# Substitutions at a nanobody–acyltransferase interface, one mutant at a time

The target here is an acyltransferase from Alphaproteobacteria, and the chain shown may be only one domain of it. The binder is a nanobody of 121 residues, numbered sequentially along the chain rather than by an antibody scheme. Every structure and every outcome below was computed; nothing was measured at the bench.

Target sequence: MLRSEFLPVRARMRIMRWIGYDIHPSACIWSGAILRSKKLHLGPHAFINIGFFFDGHDHLEIAENVRIGQFVRVLTATHEIGPPDQRCLVGVRSGPVSISKGCWICSSVTILPNINVAEGCVIAAGAVVTRTTTPNGLYAGVPARLVRLLNGHATTTNISQPC

Starting nanobody: EVQLVESGGGLVQAGGFLRLSCELRGSTLDDKGMAWFRQAPGKEREFVAGMRVLTYYAEFVKGRFTISRDNAKSTVYLQMSSLKPEDTAIYFCARAGMGKDIEDPDSYDYWGRGTQVTVSS

Predicted starting complex, target first:
């Protein structure tokens, strides 16, 4: 199949910035993203693969050099648990989410409200992040748990493939 | 019209502390970046600390300063501690434009007038 979708991505990204999305010129969002508000910042060289979902209730900051895999979900709102006859209370309780620099968020990860994924983390595919992480950790599972610490040695990163 | 009003500067002894405030008028705090820059006599304006959801600090800060905000008061703070004479400068509050790096002064559309911080030895 032709690579024609690559051309629409660059044009789409320019249009998104023009209409008010806070997206760095070097960042990229591939197709199928659902952004339910403009309360998003996407930093330099950040990349979001297909099917991203952001519920839009509170702010999401994605810092530089973050790589987000396919079908990742970021939730910034929930409801209080009510009594048995109405478990989902009407009021919305929100909290912002941030993904610090250099993180790799693998495919099908879900991030819950009011969470910071600390710098240099890898979140394994299918994980559900229920608590703020510590830096340079590999996290996996439901709920996500620290599997091991990763090498914290800094290196010069290559520029991500452009949109 | 968006305005930024700094306060809290002054004269302080080395090792002391100050808390700078920056009130945002004409808008609300949101996901756009807010930052503190400083300019010493004869030097270029330099980044000190900034924030959106995440916080960012210049290397020379070394944990001595903390940026924070109070959304209800539309105010951003810089808590400075362990002050050194080389921290003497005019401190400016700034609000970023869209899609910009937090540390780049060209990323900022609105600037306050600045507040003087003087650290004596």
């Amino acid at each position: 199949m032709l690579r024609s979708e690559f051309l629409p991505v660059r044009a789409r990204m320019r249009i998104m910035r023009w209409i008010g999305y806070d997206i760095h010129p070097s960042a990229c969002i591939w197709s199928g993203a659902i952004l339910r508000s403009k309360k998003l910042h996407l930093g330099p060289h950040a990349f979001i693969n297909i099917g991203f979902f952001f519920d839009g209730h509170d702010h999401l900051e994605i810092a530089e050099n973050v790589r987000i895999g396919q079908f990742v979900r970021v939730l910034t709102a929930t409801h209080e648990i009510g009594p048995p006859d109405q478990r989902c209370l009407v009021g919305v309780r929100s909290g912002p989410v941030s993904i610090s620099k250099g993180c790799w968020i693998c495919s099908s990860v879900t991030i819950l409200p009011n969470i910071n994924v600390a710098e240099g983390c890898v979140i394994a595919a299918g994980a559900v992040v229920t608590r703020t992480t510590t830096p340079n950790g590999l996290y996996a599972g439901v709920p996500a748990r620290l599997v091991r610490l990763l090498n914290g040695h800094a290196t010069t990163t290559n520029i991500s493939q452009p949109c | 019209e968006v305005q930024l009003v700094e306060s809290g500067g002054g004269l302080v002894q080395a090792g002391g502390f100050l808390r700078l405030s920056c009130e945002l008028r004409g808008s609300t705090l949101d996901d756009k970046g807010m930052a503190w820059f400083r300019q010493a006599p004869g030097k270029e304006r330099e980044f000190v600390a900034g924030m959106r959801v995440l916080t960012y600090y210049a290397e020379f800060v070394k944990g001595r300063f903390t940026i924070s905000r109070d959304n209800a008061k539309s105010t951003v703070y810089l808590q400075m501690s362990s002050l050194k004479p080389e921290d003497t400068a005019i401190y400016f509050c700034a609000r970023a434009g869209m899609g910009k790096d937090i540390e780049d002064p060209d990323s900022y559309d609105y600037w306050g007038r600045g507040t003087q911080v003087t650290v004596s030895s």

The starting design was modelled with two loops doing most of the work. In CDR2, Arg52 formed a salt bridge with the target's Glu61 and a hydrogen bond to its His41. Val53 and Leu54 lay against the strands and loops around Glu61 and Ser98, and each also made a backbone hydrogen bond to Glu61. Tyr56 hydrogen-bonded to Glu61 as well. In CDR3, Met98 rested on the target's Gly20 and Asp22, the backbone of Gly99 hydrogen-bonded to Asp22, and Asp101 hydrogen-bonded to His24. From CDR1, Asp31 touched His59.

Each mutant below was built on the current lead, which at the outset was this starting design.

## Leucine in place of Lys32, aspartate in place of Arg52

Lys32, in CDR1, had no steady contact with the target. Arg52 paired with Glu61 and hydrogen-bonded to His41. Predicted binding was sharply reduced, so the current lead stood. The model could no longer place the mutant with confidence, leaving no new contacts to read. A likely reason is charge: aspartate at 52 would set a negative group near the negative Glu61.

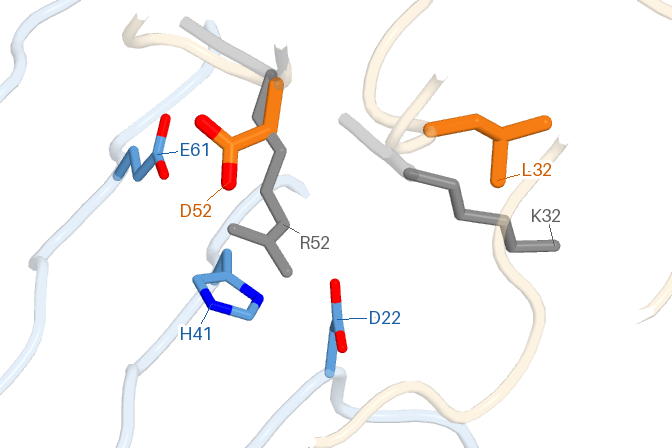
Aspartate in place of Arg52 and leucine in place of Lys32, laid onto the earlier design's pose, with the old side chains gray, the new ones orange and the target's Asp22, His41 and Glu61 blue. Only one of the repeated predictions is pictured each time, with dashes for its possible hydrogen bonds; only those that persist from model to model count as bonds in the text.

## Proline in place of Val53, phenylalanine in place of Gly99

Val53 sat against the target's His59, Glu61, Pro96 and Ser98, and its backbone hydrogen-bonded to Glu61. Gly99 made its own backbone hydrogen bond to Asp22. This mutant was expected to reduce affinity greatly, and it was dropped. No reliable pose came back. Proline has no backbone N–H to offer and phenylalanine is far bulkier than glycine, so either substitution may have been to blame.

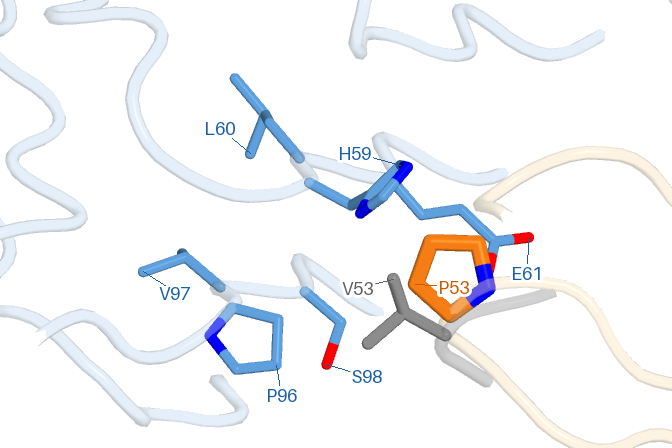
Proline in place of Val53, laid onto the earlier design's pose, with the target's His59, Leu60, Glu61, Pro96, Val97 and Ser98.

## Lysine in place of Arg52, threonine in place of Gly97

Arg52 held the same salt bridge and hydrogen bond as before, while Gly97 in CDR3 only grazed Asp22. The substitution at 52 kept the positive charge, yet a large drop in affinity was predicted, and the current lead was unchanged. The interface could not be modelled confidently. Perhaps charge alone was not enough at 52, though the added side chain at 97 could also have contributed.

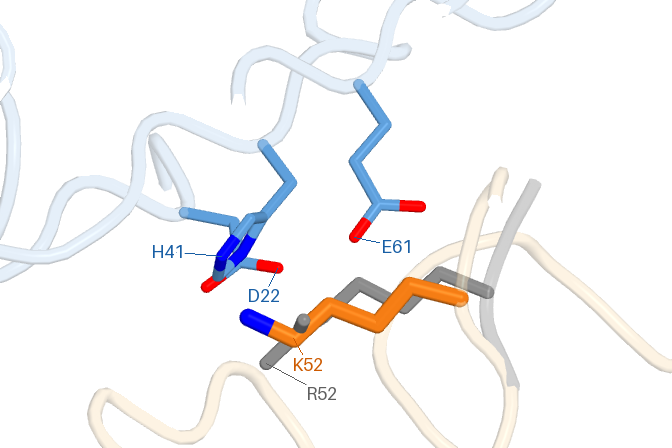
Lysine in place of Arg52, laid onto the earlier design's pose, with the target's Asp22, His41 and Glu61.

## Isoleucine in place of Arg52, valine in place of Gly99

This pair touched two anchors: Arg52, on His41 and Glu61, and Gly99, whose backbone bonded to Asp22. Predicted binding was again much reduced, and neither substitution was kept. The mutant had no dependable pose. Isoleucine has no charge with which to answer Glu61, which probably hurt, but the effect of valine at 99 cannot be separated from it.

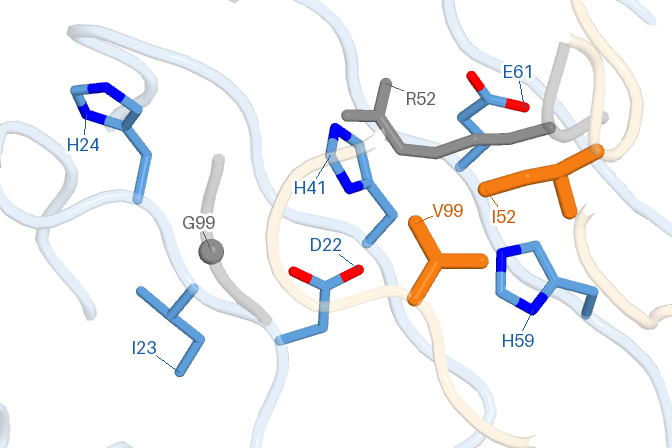
Isoleucine in place of Arg52 and valine in place of Gly99, with the target's Asp22, Ile23, His24, His41, His59 and Glu61.

## Tyrosine in place of Leu54 and of Lys100

Leu54 lay against the target's Glu61, Ser98 and Ser100 and made a backbone hydrogen bond to Glu61. Lys100 had only light contact with Asp22, His24 and His41. The mutant was expected to reduce affinity severely, so the current lead carried on. Its binding mode was not resolved with confidence. Tyrosine is larger than leucine and may not have fitted at 54, although the change at 100 is not ruled out.

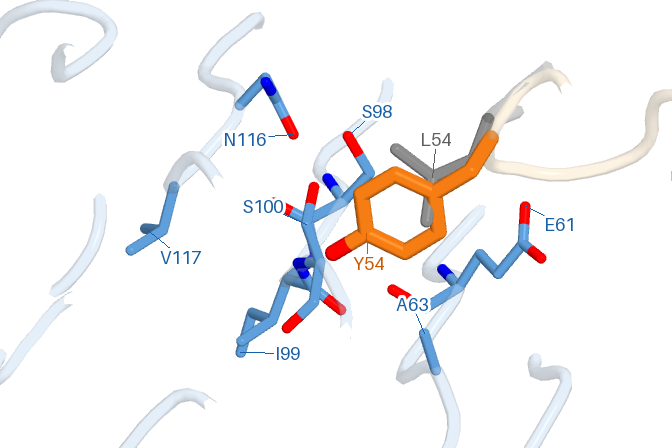
Tyrosine in place of Leu54, laid onto the earlier design's pose, with the target's Glu61, Ala63, Ser98, Ile99, Ser100, Asn116 and Val117.

## Arginine in place of Val53, tyrosine in place of Asp101

Val53 was a small hydrophobic residue against His59, Glu61, Pro96 and Ser98. Asp101 hydrogen-bonded to His24. With Glu61 close by, an extra positive charge at 53 might look attractive. Even so, predicted binding fell steeply, and both substitutions were discarded. No trustworthy contacts emerged. Arginine is much longer and more polar than valine, which may have suited this spot poorly; the loss of Asp101 is another candidate.

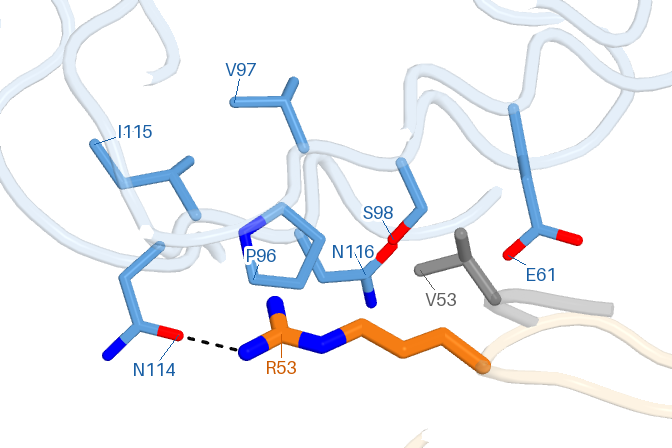
Arginine in place of Val53, with the target's Glu61, Pro96, Val97, Ser98, Asn114, Ile115 and Asn116.

## Histidine in place of Tyr56 and of Gly97

Tyr56, in CDR2, rested on the target's Glu61 and hydrogen-bonded to it, while Gly97 only brushed Asp22. A large loss of affinity was predicted, and the current lead stayed in place. The modelled complex was too uncertain to show what histidine did at either position. Histidine is aromatic and can hydrogen-bond, but it is smaller than tyrosine and may have reached Glu61 less well.

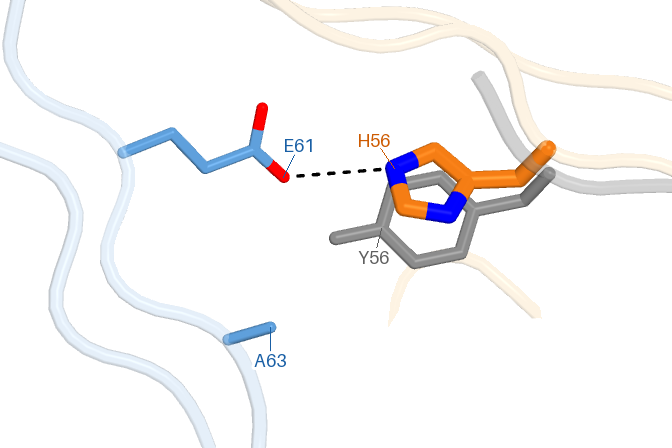
Histidine in place of Tyr56, with the target's Glu61 and Ala63.

## Phenylalanine in place of Asp30, asparagine in place of Tyr56

Asp30, in CDR1, made only slight contact with His59. Tyr56 contributed its packing and hydrogen bond at Glu61. Affinity was expected to be far lower, and nothing was carried forward. Once more the pose was not confident. Asparagine is polar but lacks tyrosine's aromatic ring and size, a plausible cause, though the exposed phenylalanine may have mattered too.

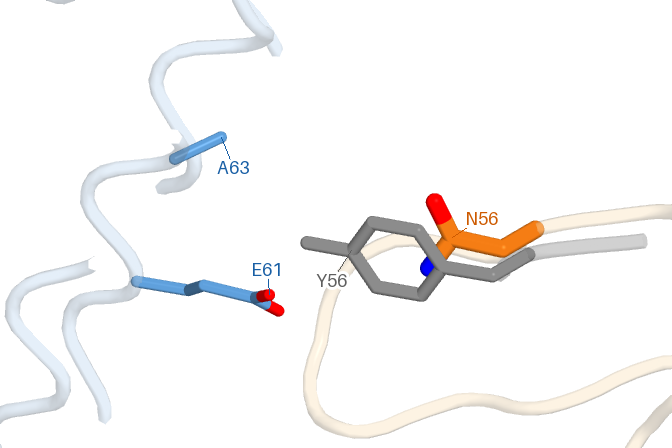
Asparagine in place of Tyr56, with the target's Glu61 and Ala63.

## Isoleucine in place of Val53, glycine in place of Ser107

Val53 made the contacts already described with His59, Glu61, Pro96 and Ser98. Ser107, in CDR3, had no steady contact with the target. This mutant was expected to enhance affinity, and it became the current lead with both substitutions. Ile53 kept the backbone hydrogen bond to Glu61 and packed on His59, Leu60, Glu61 and Ser98. Gly107 still touched nothing steadily. The slightly larger hydrophobic side chain probably helped, but the pair was not tested apart.

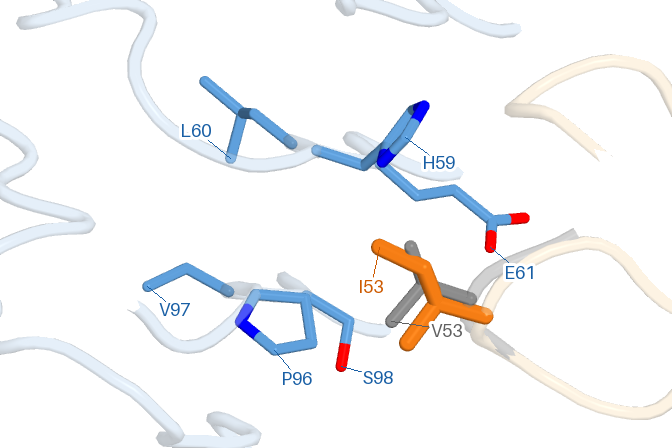
Isoleucine in place of Val53, with the target's His59, Leu60, Glu61, Pro96, Val97 and Ser98.

## Isoleucine in place of Tyr56, leucine in place of Gly99

In the current lead, Tyr56 hydrogen-bonded to Glu61, and the backbone of Gly99 did the same to Asp22. Predicted binding was drastically reduced, and the lead did not change. The model gave no confident arrangement for the mutant. Isoleucine's side chain cannot hydrogen-bond, which may explain part of the loss; leucine's added bulk at 99 may explain the rest.

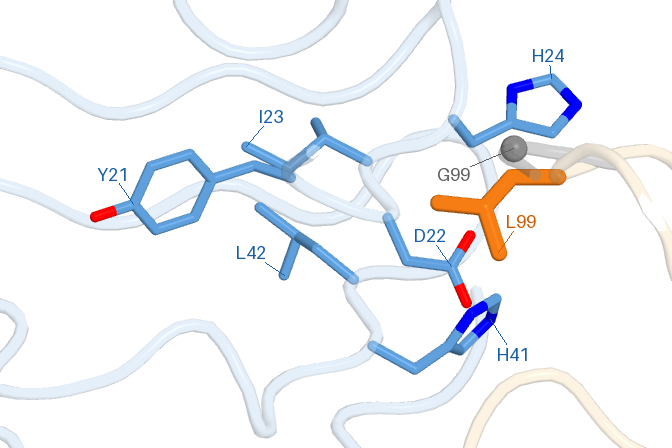
Leucine in place of Gly99, laid onto the earlier design's pose, with the target's Tyr21, Asp22, Ile23, His24, His41 and Leu42.

## Glutamine in place of Leu54, isoleucine in place of Asp101

Leu54 packed on Glu61, Ser98 and Ser100, with its backbone bonded to Glu61. Asp101 held a hydrogen bond to His24. The mutant was predicted to bind far more weakly and was set aside. Its contacts could not be assigned reliably. The two substitutions traded a hydrophobic side chain for a polar one and a polar one for a hydrophobic one, and either swap may have been a poor match.

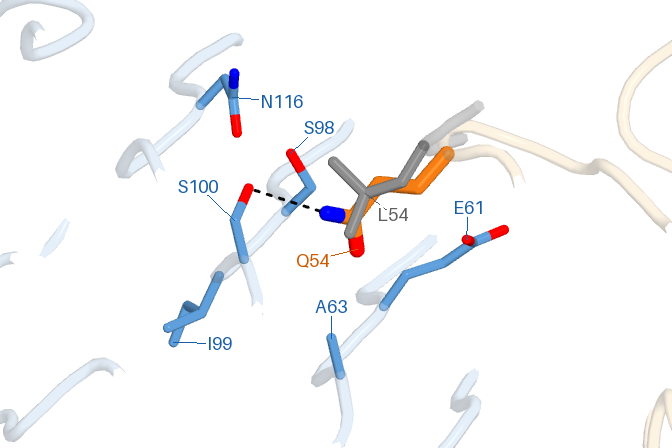
Glutamine in place of Leu54, with the target's Glu61, Ala63, Ser98, Ile99, Ser100 and Asn116.

## Tyrosine in place of Ile53, leucine in place of Tyr56

Ile53 packed on His59, Leu60, Glu61 and Ser98 and kept its backbone hydrogen bond to Glu61, to which Tyr56 also bonded. A steep fall in affinity was predicted, leaving the current lead as it was. No confident interface was found. Leucine cannot replace the hydrogen bond of Tyr56, and tyrosine may have been too large at 53.

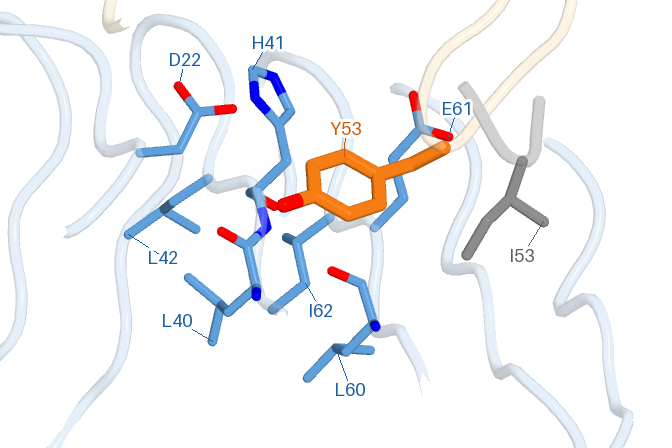
Tyrosine in place of Ile53, laid onto the earlier design's pose, with the target's Asp22, Leu40, His41, Leu42, Leu60, Glu61 and Ile62.

## Leucine in place of Ala96, lysine in place of Met98

Ala96 had no steady contact with the target, whereas Met98 packed on Gly20 and Asp22. Predicted binding was improved, and both substitutions entered the current lead. Lys98 still packed on Asp22, and its side chain now hydrogen-bonded to the backbone of Gly20. Leu96 remained without steady contact. A positive charge beside the negative Asp22 is a reasonable explanation, although the contribution of Leu96 is unknown.

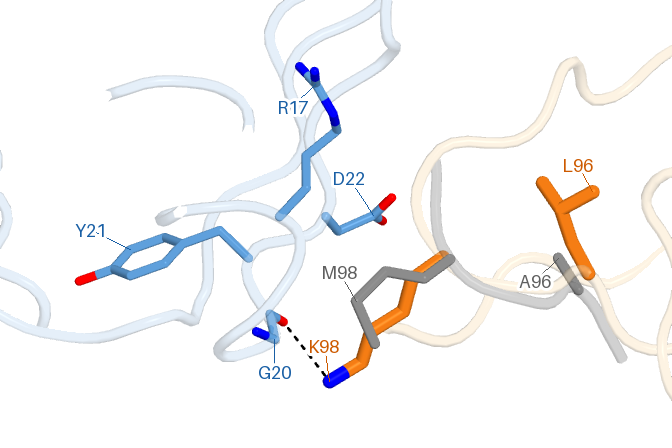
Lysine in place of Met98 and leucine in place of Ala96, with the target's Arg17, Gly20, Tyr21 and Asp22.

## Arginine in place of Gly99, isoleucine in place of Asp101

Gly99 offered its backbone hydrogen bond to Asp22, and Asp101 its hydrogen bond to His24. The mutant was expected to reduce affinity, plainly but less drastically than most of the failures above, and the lead was retained. This time the contacts were readable. Arg99 kept the backbone bond, packed on Arg17, Asp22 and Ile23, and hydrogen-bonded through its side chain to the backbones of Arg17 and Tyr21. Ile101 only skimmed His24 and Pro44. The lost hydrogen bond to His24 may have outweighed the new contacts.

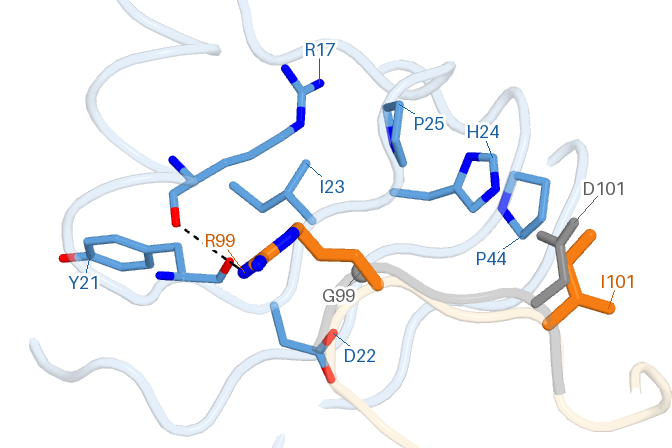
Arginine in place of Gly99 and isoleucine in place of Asp101, with the target's Arg17, Tyr21, Asp22, Ile23, His24, Pro25 and Pro44.

## Lysine in place of Arg52, tyrosine in place of Ile53

Arg52 still held Glu61 and His41, and Ile53 packed on His59, Glu61 and Ser98 with its backbone bonded to Glu61. Predicted binding was greatly reduced, and the current lead stood. The pose was again unreliable. Both substitutions had been part of earlier failures, and the same size and shape mismatches may have applied.

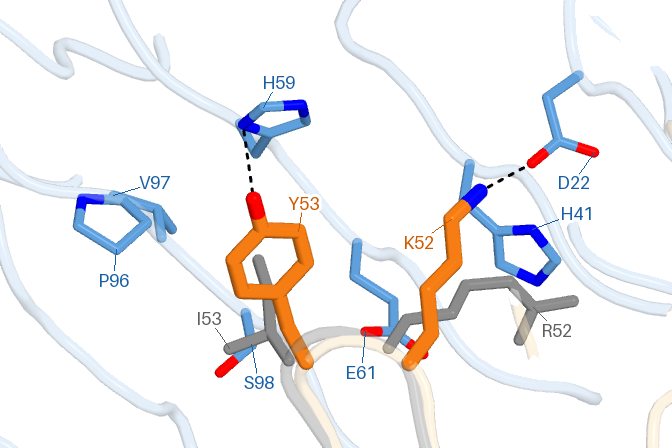
Tyrosine in place of Ile53 and lysine in place of Arg52, with the target's Asp22, His41, His59, Glu61, Pro96, Val97 and Ser98.

## The best design and what this target wants

The best design overall carried isoleucine at 53, glycine at 107, leucine at 96 and lysine at 98. Its predicted binding was far better than that of the starting design, with moderate confidence in the modelled interface.

Final nanobody: EVQLVESGGGLVQAGGFLRLSCELRGSTLDDKGMAWFRQAPGKEREFVAGMRILTYYAEFVKGRFTISRDNAKSTVYLQMSSLKPEDTAIYFCARLGKGKDIEDPDGYDYWGRGTQVTVSS

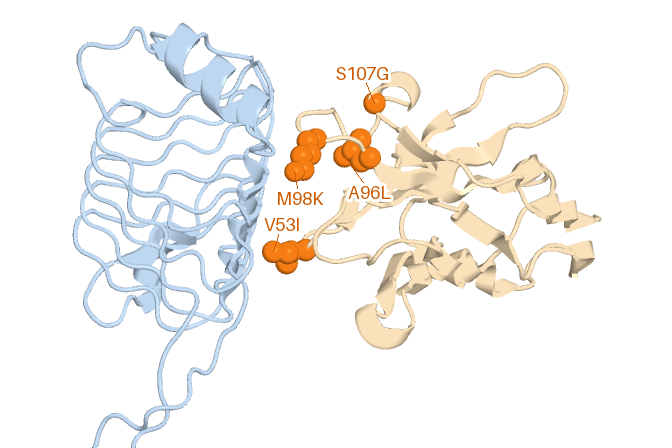
The whole final complex, with the target pale blue, the binder pale orange and the side chains that differ from the start shown as orange spheres.

The predictions favor a CDR2 centred on the target's Glu61. Arginine at 52 supplied charge and a hydrogen bond to His41; lysine, aspartate and isoleucine all accompanied large losses. Position 53 favored a compact hydrophobic side chain, isoleucine above valine, while proline, arginine and tyrosine fared badly. Leucine suited 54 better than tyrosine or glutamine, and tyrosine at 56 outlasted histidine, asparagine, isoleucine and leucine.

In CDR3, a lysine at 98 appeared to suit Asp22 and Gly20. Glycine at 99 was the safest choice, since every larger residue tried there came with a loss, and aspartate at 101 was worth keeping for His24. Avoid opposing Glu61 with negative charge, adding bulk at 53 or 99, or giving up the polar groups at 56 and 101. These lessons remain provisional: every mutant carried two substitutions, so no single position was tested alone.